The target is a plasmid stabilization protein from Niveispirillum, and the binder is a nanobody.

Target sequence: MPIAMKVVWRPAALADLSRLISHIAMDNPSAAARLSRRLRQAAENLPIFPYKGRVGAIPDTRELVTVQPYIIVYKVVPDENSLDVLRVWHAAQSRQEVD

Starting nanobody: DVQLVESGGGVVQPGGSLRLSCVASGYISDLLVTGWYRQAPGKEREKVAHIELYGSTGYADSAKGRFTISRDESKNTVYLQMNSLRPEDTAAYYCRAINIENFRSYWGQGTLVTVSS

Co-folded model of the target and the binder:
């Protein structure tokens, strides 16, 4: 098998995930745990089909929407053999409203 | 496990200020979020403020503009600076931390804040 792309969470994506999960965890820890696992696993599985996300609003990005209502914004970086997670958004709400 | 110890409570006149401290010890590298809650006599416990792993903060409406949460990582301490205190802020104040790996909550024993003329 070819060497799989490494999934890299850039600082902004880690901050997005932390904010989102922290807000949920304060009211419902088990829901936060389940969501955290689903988002991380969805991103870790992306190298199997790197372009399965829809074309993103940001140039040269893709959006994975399989963990509704959340959007994983990512970029394939061939020079680094990596798939970089750039942001995690709530499709219907701003990050501040999740706080 | 994580242990949380609150301090800094006391008696203060309306309009005064207090700074609460929450010192964390034990296995603290995995704390996702730390926050302050309060419970007045005969009322349910309510969130006051929180601070997340990457530094973002949030406040209850009753605390916005008057209270500031901050963290000193070198001392494993989270602070709640309470300004412009009112009699309705009288409560036991509790520190809570949530672990990122298992999402368990850890609570301190509380520190009493009394605001009276």

The site is a helical surface running from target Leu14 to Ser36. Residues are numbered sequentially along each chain, without an antibody numbering scheme. All structures and binding effects here are computed, and only experiments could confirm them. Each round makes one edit to the reference, the best design so far.

Does p.Arg96Pro reduce predicted binding to the target?

Result: Yes, it reduces it. Neither the starting nanobody nor this CDR3 variant can be placed reliably on the target, so contacts offer no explanation. Proline removes a positive charge and restricts the backbone, and either could matter at the base of the loop.

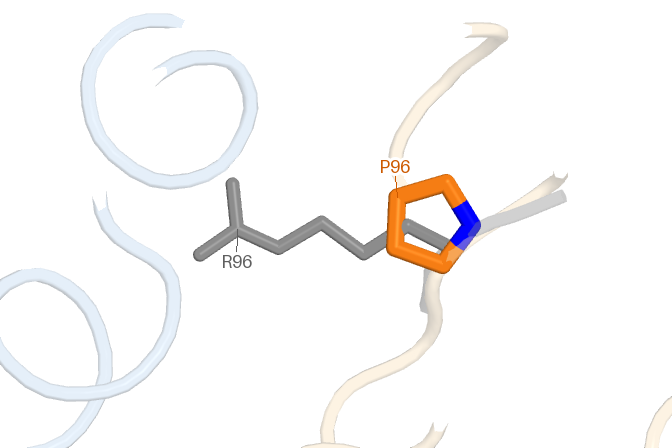
The p.Arg96Pro edit, with the old binder laid onto the new pose, the old side chain gray and the new one orange, and no target residue (blue in close-ups) near enough to draw. The close-ups each come from a single predicted structure, whose polar contacts are dashed; the text follows the consensus of the predictions, so the two can differ.

Should we expect p.Glu52His to leave binding intact, or change it?

Result: Expect a change for the worse. An acidic CDR2 side chain becomes a mostly neutral ring. With both poses uncertain, the loss cannot be traced to any target residue.

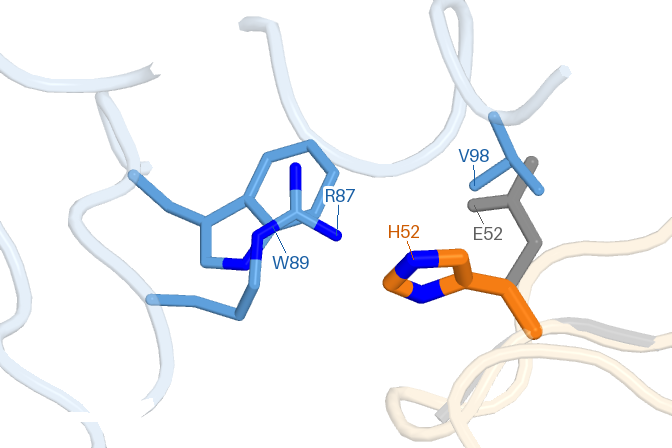
The p.Glu52His edit, with the old binder laid onto the new pose, beside target Arg87, Trp89 and Val98.

Verdict on p.His50Ile?

Result: Predicted to be about neutral. Swapping a polar ring for a branched hydrocarbon in CDR2 leaves the pose unresolved, and the starting design remains the reference.

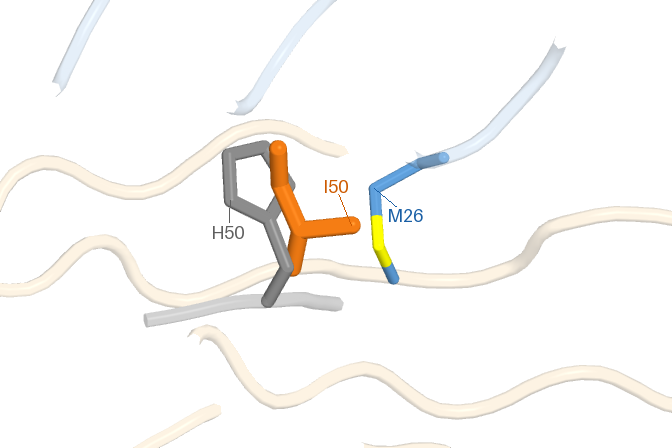
The p.His50Ile edit beside target Met26.

Does p.Ile98Thr reduce modelled binding?

Result: Yes, it does. Threonine is smaller and more polar than the CDR3 isoleucine it replaces. Lost hydrophobic surface may be the cost, though there is no dependable pose to check this against.

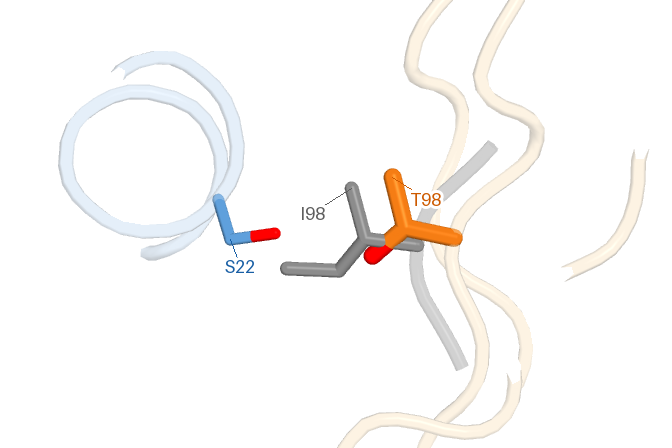
The p.Ile98Thr edit near target Ser22, with the old binder laid onto the new pose.

Should we expect p.Ile100Lys to preserve binding, or change it?

Result: Expect a change for the better. The nanobody now adopts a credible pose, yet its new CDR3 lysine makes no lasting contact with the target. The benefit may be indirect, perhaps because a charged side chain suits solvent better than isoleucine does. This design becomes the reference.

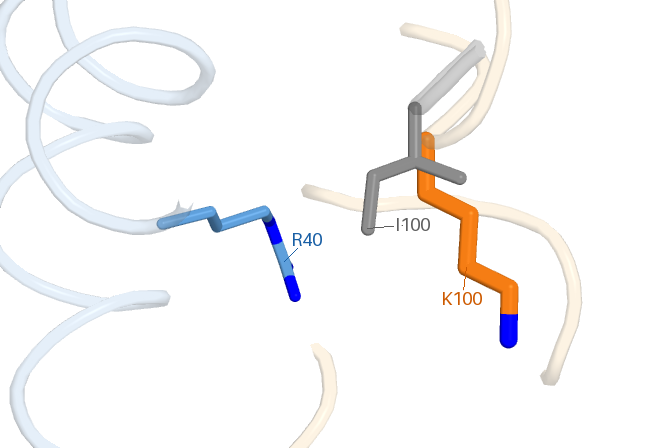
The p.Ile100Lys edit with target Arg40.

Verdict on p.Tyr54Arg?

Result: Strongly detrimental in the prediction. In the reference, CDR2 Tyr54 rests against target Leu14, Ala15 and Ser18. With arginine, the pose becomes uncertain. A flexible, charged chain is probably a poor substitute for a ring on this largely nonpolar patch.

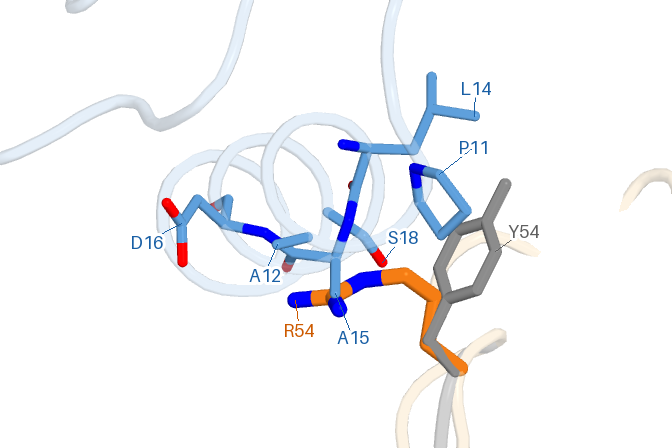
The p.Tyr54Arg variant laid onto the earlier pose, with target residues including Leu14, Ala15 and Ser18.

Does p.Asn102Thr reduce predicted binding?

Result: No, it increases it. Neither side chain at this CDR3 position touches the target consistently, but contacts shift elsewhere. Binder framework residues Tyr37 and Lys47 now lie against target Met26, and Tyr37 hydrogen-bonds to its backbone. Meanwhile, binder Leu32 leaves target Ile21, and binder Arg96 stops packing against Met26. The gain plausibly comes from this reseating, and the edit is kept.

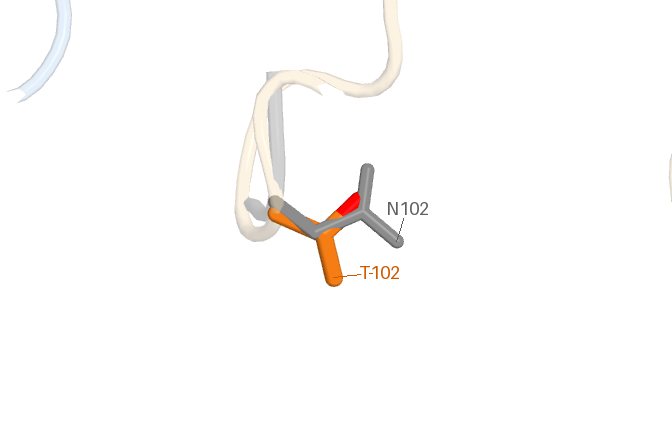
The p.Asn102Thr edit, with no target residue close enough to show.

Should we expect p.Tyr54Val to leave binding intact, or change it?

Result: Expect a large change for the worse. The binder loses its well-defined pose. Valine is hydrophobic but probably too short to cover target Leu14, Ala15 and Ser18 as the tyrosine does.

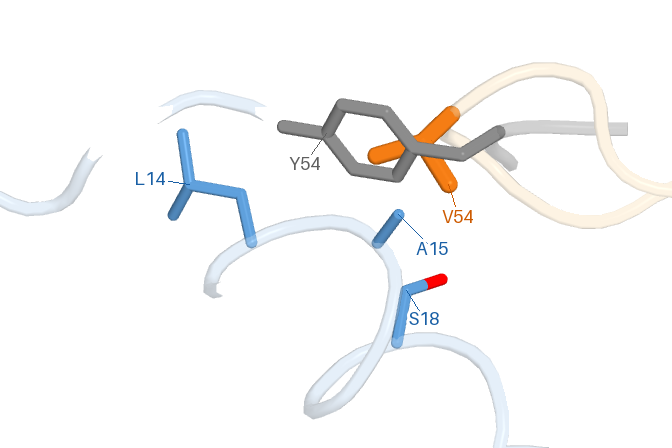
The p.Tyr54Val edit with target Leu14, Ala15 and Ser18.

Verdict on p.Phe103Leu?

Result: Predicted to be detrimental. In CDR3, leucine reaches the same target residues as phenylalanine: Ile21, Ala32 and Ala33. However, binder Tyr37 and Lys47 let go of target Met26, while binder Leu32 picks up target Ser18 and Ile21, and binder Arg96 returns to Met26. The aromatic ring may hold the nanobody at an angle that lets its framework engage.

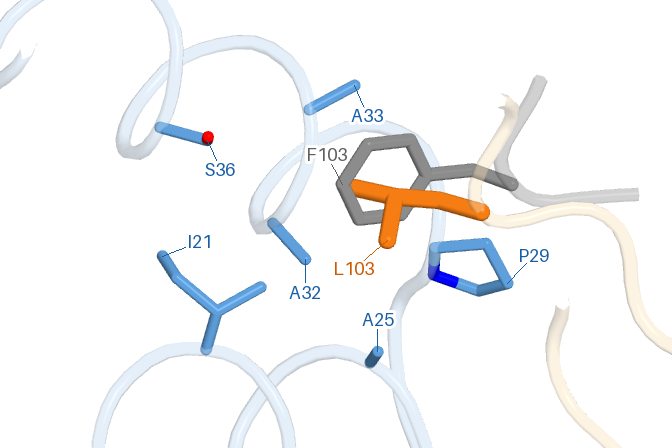
The p.Phe103Leu edit among target residues including Ile21, Ala32 and Ala33.

Does p.Tyr54Gln reduce computed binding?

Result: Yes, sharply. Glutamine can form hydrogen bonds, but it lacks the broad face that binder Tyr54 lays over target Leu14, Ala15 and Ser18, and no reliable pose remains. Together with arginine and valine, it suggests that the ring is what matters.

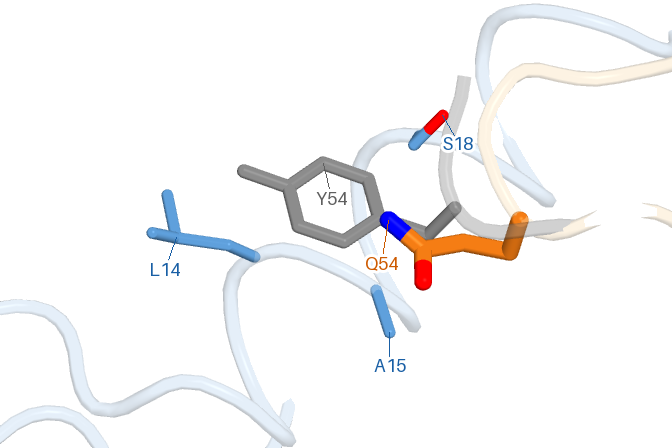
The p.Tyr54Gln edit with target Leu14, Ala15 and Ser18.

Should we expect p.Phe103Ile to preserve binding, or change it?

Result: Expect a change for the worse. Isoleucine keeps target Ala33 and gains Pro29, but gives up Ile21 and Ala32. The rest of the interface shifts just as it does with leucine, including the lost framework contacts with target Met26. Hydrophobicity alone seems insufficient here.

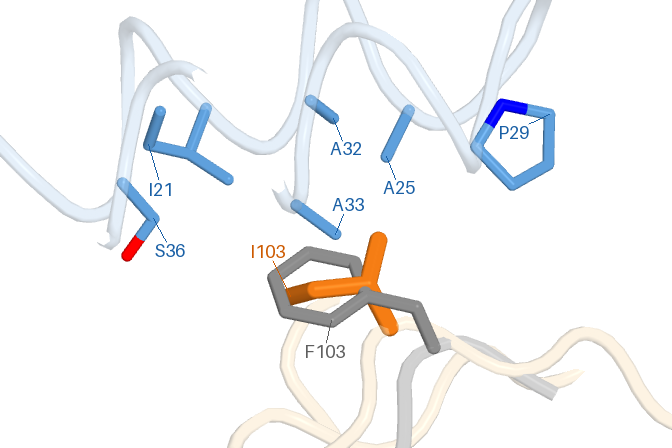
The p.Phe103Ile edit among target residues including Ile21, Pro29, Ala32 and Ala33.

Verdict on p.Leu32Tyr?

Result: Highly detrimental, as modelled. In the reference, CDR1 Leu32 sits against target Ser22 and hydrogen-bonds to it through the binder backbone. With tyrosine, the complex is no longer well defined, possibly because a rigid ring crowds this close approach.

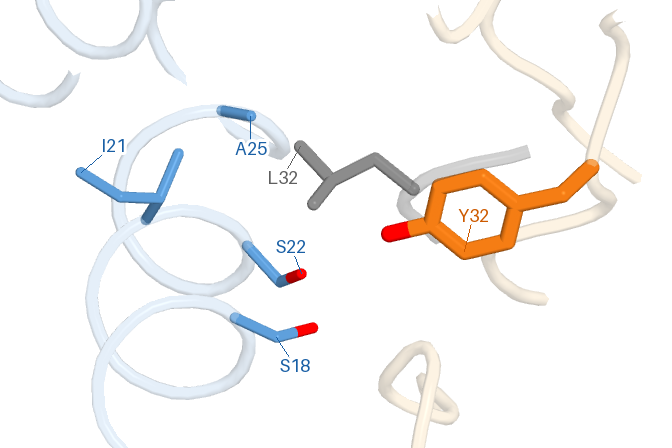
The p.Leu32Tyr variant laid onto the earlier pose, with target Ser18, Ile21, Ser22 and Ala25.

Does p.Leu32His reduce predicted binding?

Result: Yes, by a wide margin. The pose that brings binder Leu32 against target Ser22 again gives way to an uncertain one. Histidine is smaller than tyrosine, so flat shape or polarity may matter as well as bulk.

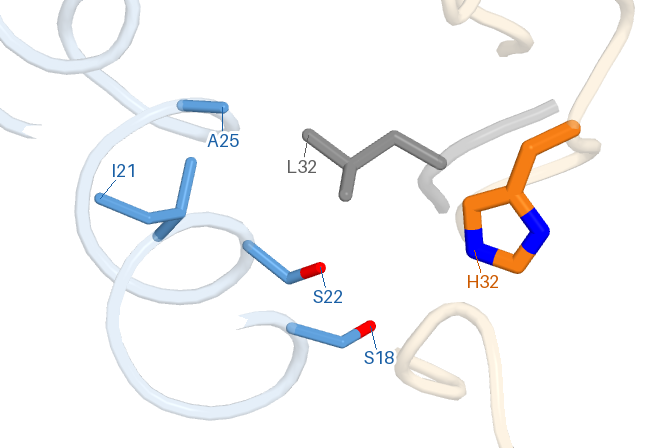
The p.Leu32His variant laid onto the earlier pose, with target Ser18, Ile21, Ser22 and Ala25.

Should we expect p.Glu52Asp to leave binding intact, or change it?

Result: Expect a large change for the better. Binder Glu52 hydrogen-bonds to target Ser18 and leans on Ser18, Arg19 and Ser22. Aspartate, one carbon shorter, sheds that packing, keeps the Ser18 bond and adds one to the Arg19 backbone. Elsewhere, binder Lys47 forms a salt bridge with target Asp27, and binder Leu32 trades its contacts with target Ser22 for packing against Ser18. The shorter acid may let the surfaces settle together more comfortably. The edit joins the reference.

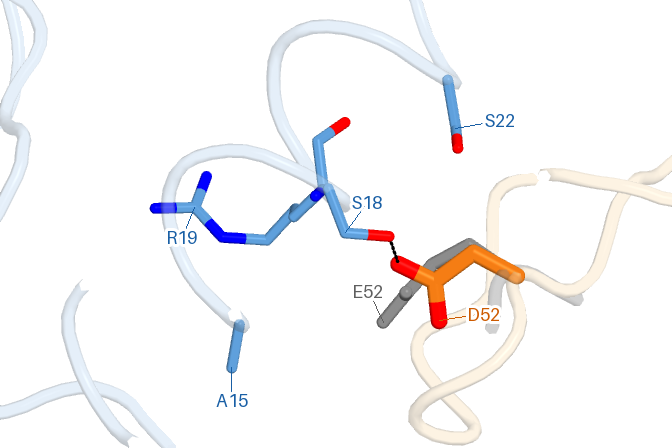
The p.Glu52Asp edit with target Ala15, Ser18, Arg19 and Ser22.

Verdict on p.His50Ser?

Result: Detrimental in the prediction. Like histidine, serine touches target Met26, and binder Leu32 even gains target Ile21 and Ser22, so the contacts do not explain the drop. Side-chain bulk may help here, which would fit the neutral isoleucine swap, although that edit is made in the starting design.

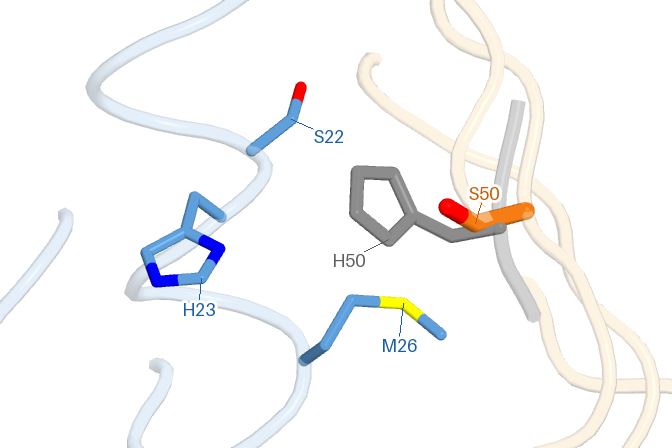
The p.His50Ser edit with target Ser22, His23 and Met26.

Does p.Leu32Trp reduce modelled binding?

Result: Yes, it reduces it. Where leucine touches only target Ser18, tryptophan hydrogen-bonds to that serine and spreads across Ser18, Ile21, Ser22 and Ala25. Binder His50 also gains a hydrogen bond to target Ser22 and contact with His23. Extra contacts evidently need not improve a design, and fitting the large ring may carry a cost they do not reveal.

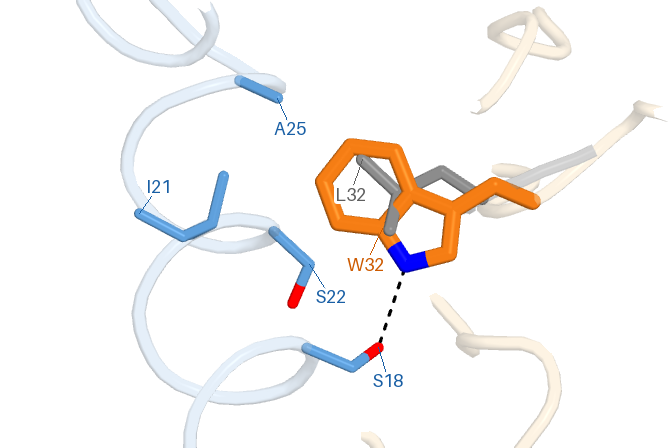
The p.Leu32Trp edit with target Ser18, Ile21, Ser22 and Ala25.

Should we expect p.Arg96Glu to preserve binding, or change it?

Result: Expect it to become much worse. Binder Arg96 hydrogen-bonds to the backbone of target Met26, and the glutamate variant has no trustworthy pose. Glutamate, like proline earlier, cannot donate that bond, and its negative charge may also be unwelcome near target Asp27.

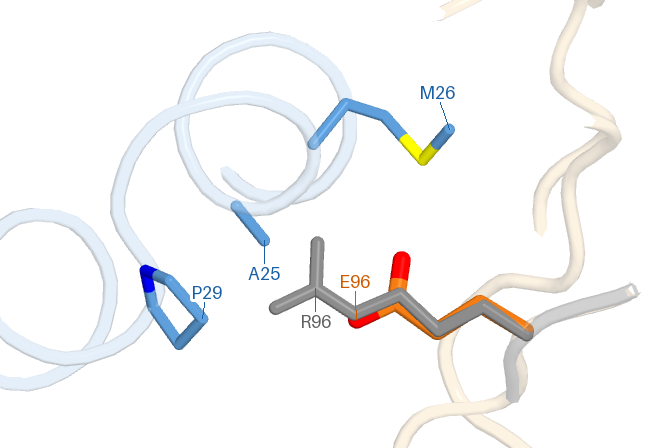
The p.Arg96Glu variant laid onto the earlier pose, with target Ala25, Met26 and Pro29.

Verdict on p.Ser105Leu?

Result: Computed to be detrimental. CDR3 Ser105 only grazes target Pro29, whereas leucine packs against it, and binder Arg96 gains a hydrogen bond to the backbone of target Ala25. These added contacts leave the decline unexplained.

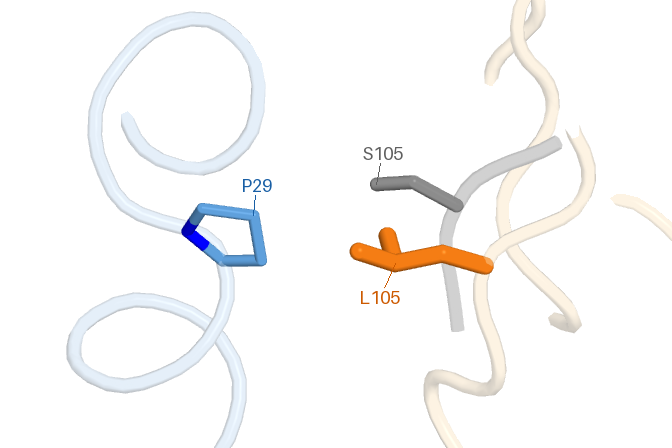
The p.Ser105Leu edit beside target Pro29.

The best design overall is p.Glu52Asp + p.Ile100Lys + p.Asn102Thr. It is predicted to bind far better than the starting nanobody, with a confidently modelled interface.

Final nanobody: DVQLVESGGGVVQPGGSLRLSCVASGYISDLLVTGWYRQAPGKEREKVAHIDLYGSTGYADSAKGRFTISRDESKNTVYLQMNSLRPEDTAAYYCRAINKETFRSYWGQGTLVTVSS

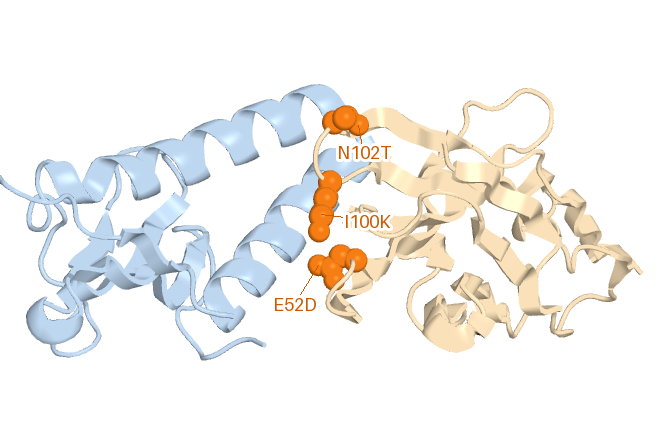
The whole final complex, with the target pale blue, the binder pale orange and the side chains that differ from the start as orange spheres.

For this target, the predictions favor a binder with an aromatic ring on each of two nonpolar patches: Tyr54 over target Leu14, Ala15 and Ser18, and Phe103 over target Ile21, Ala32 and Ala33. They also favor a short acid at binder position 52, hydrogen-bonding to target Ser18 and the Arg19 backbone.

Target Met26 is the hub of the modelled interface. Binder Val33, Tyr37, Lys47 and His50 surround it, while Tyr37 and Arg96 hydrogen-bond to its backbone. On either side, binder Ile98 covers target Ala25 and binder Lys47 pairs with target Asp27. Away from direct contact, lysine at binder position 100 and threonine at 102 are preferred.

On the binder, the predictions argue against replacing either aromatic ring with the nonaromatic side chains tried, putting a ring in place of Leu32, giving up Arg96, shrinking His50 or Ile98 to a small polar residue, or enlarging Ser105 to leucine.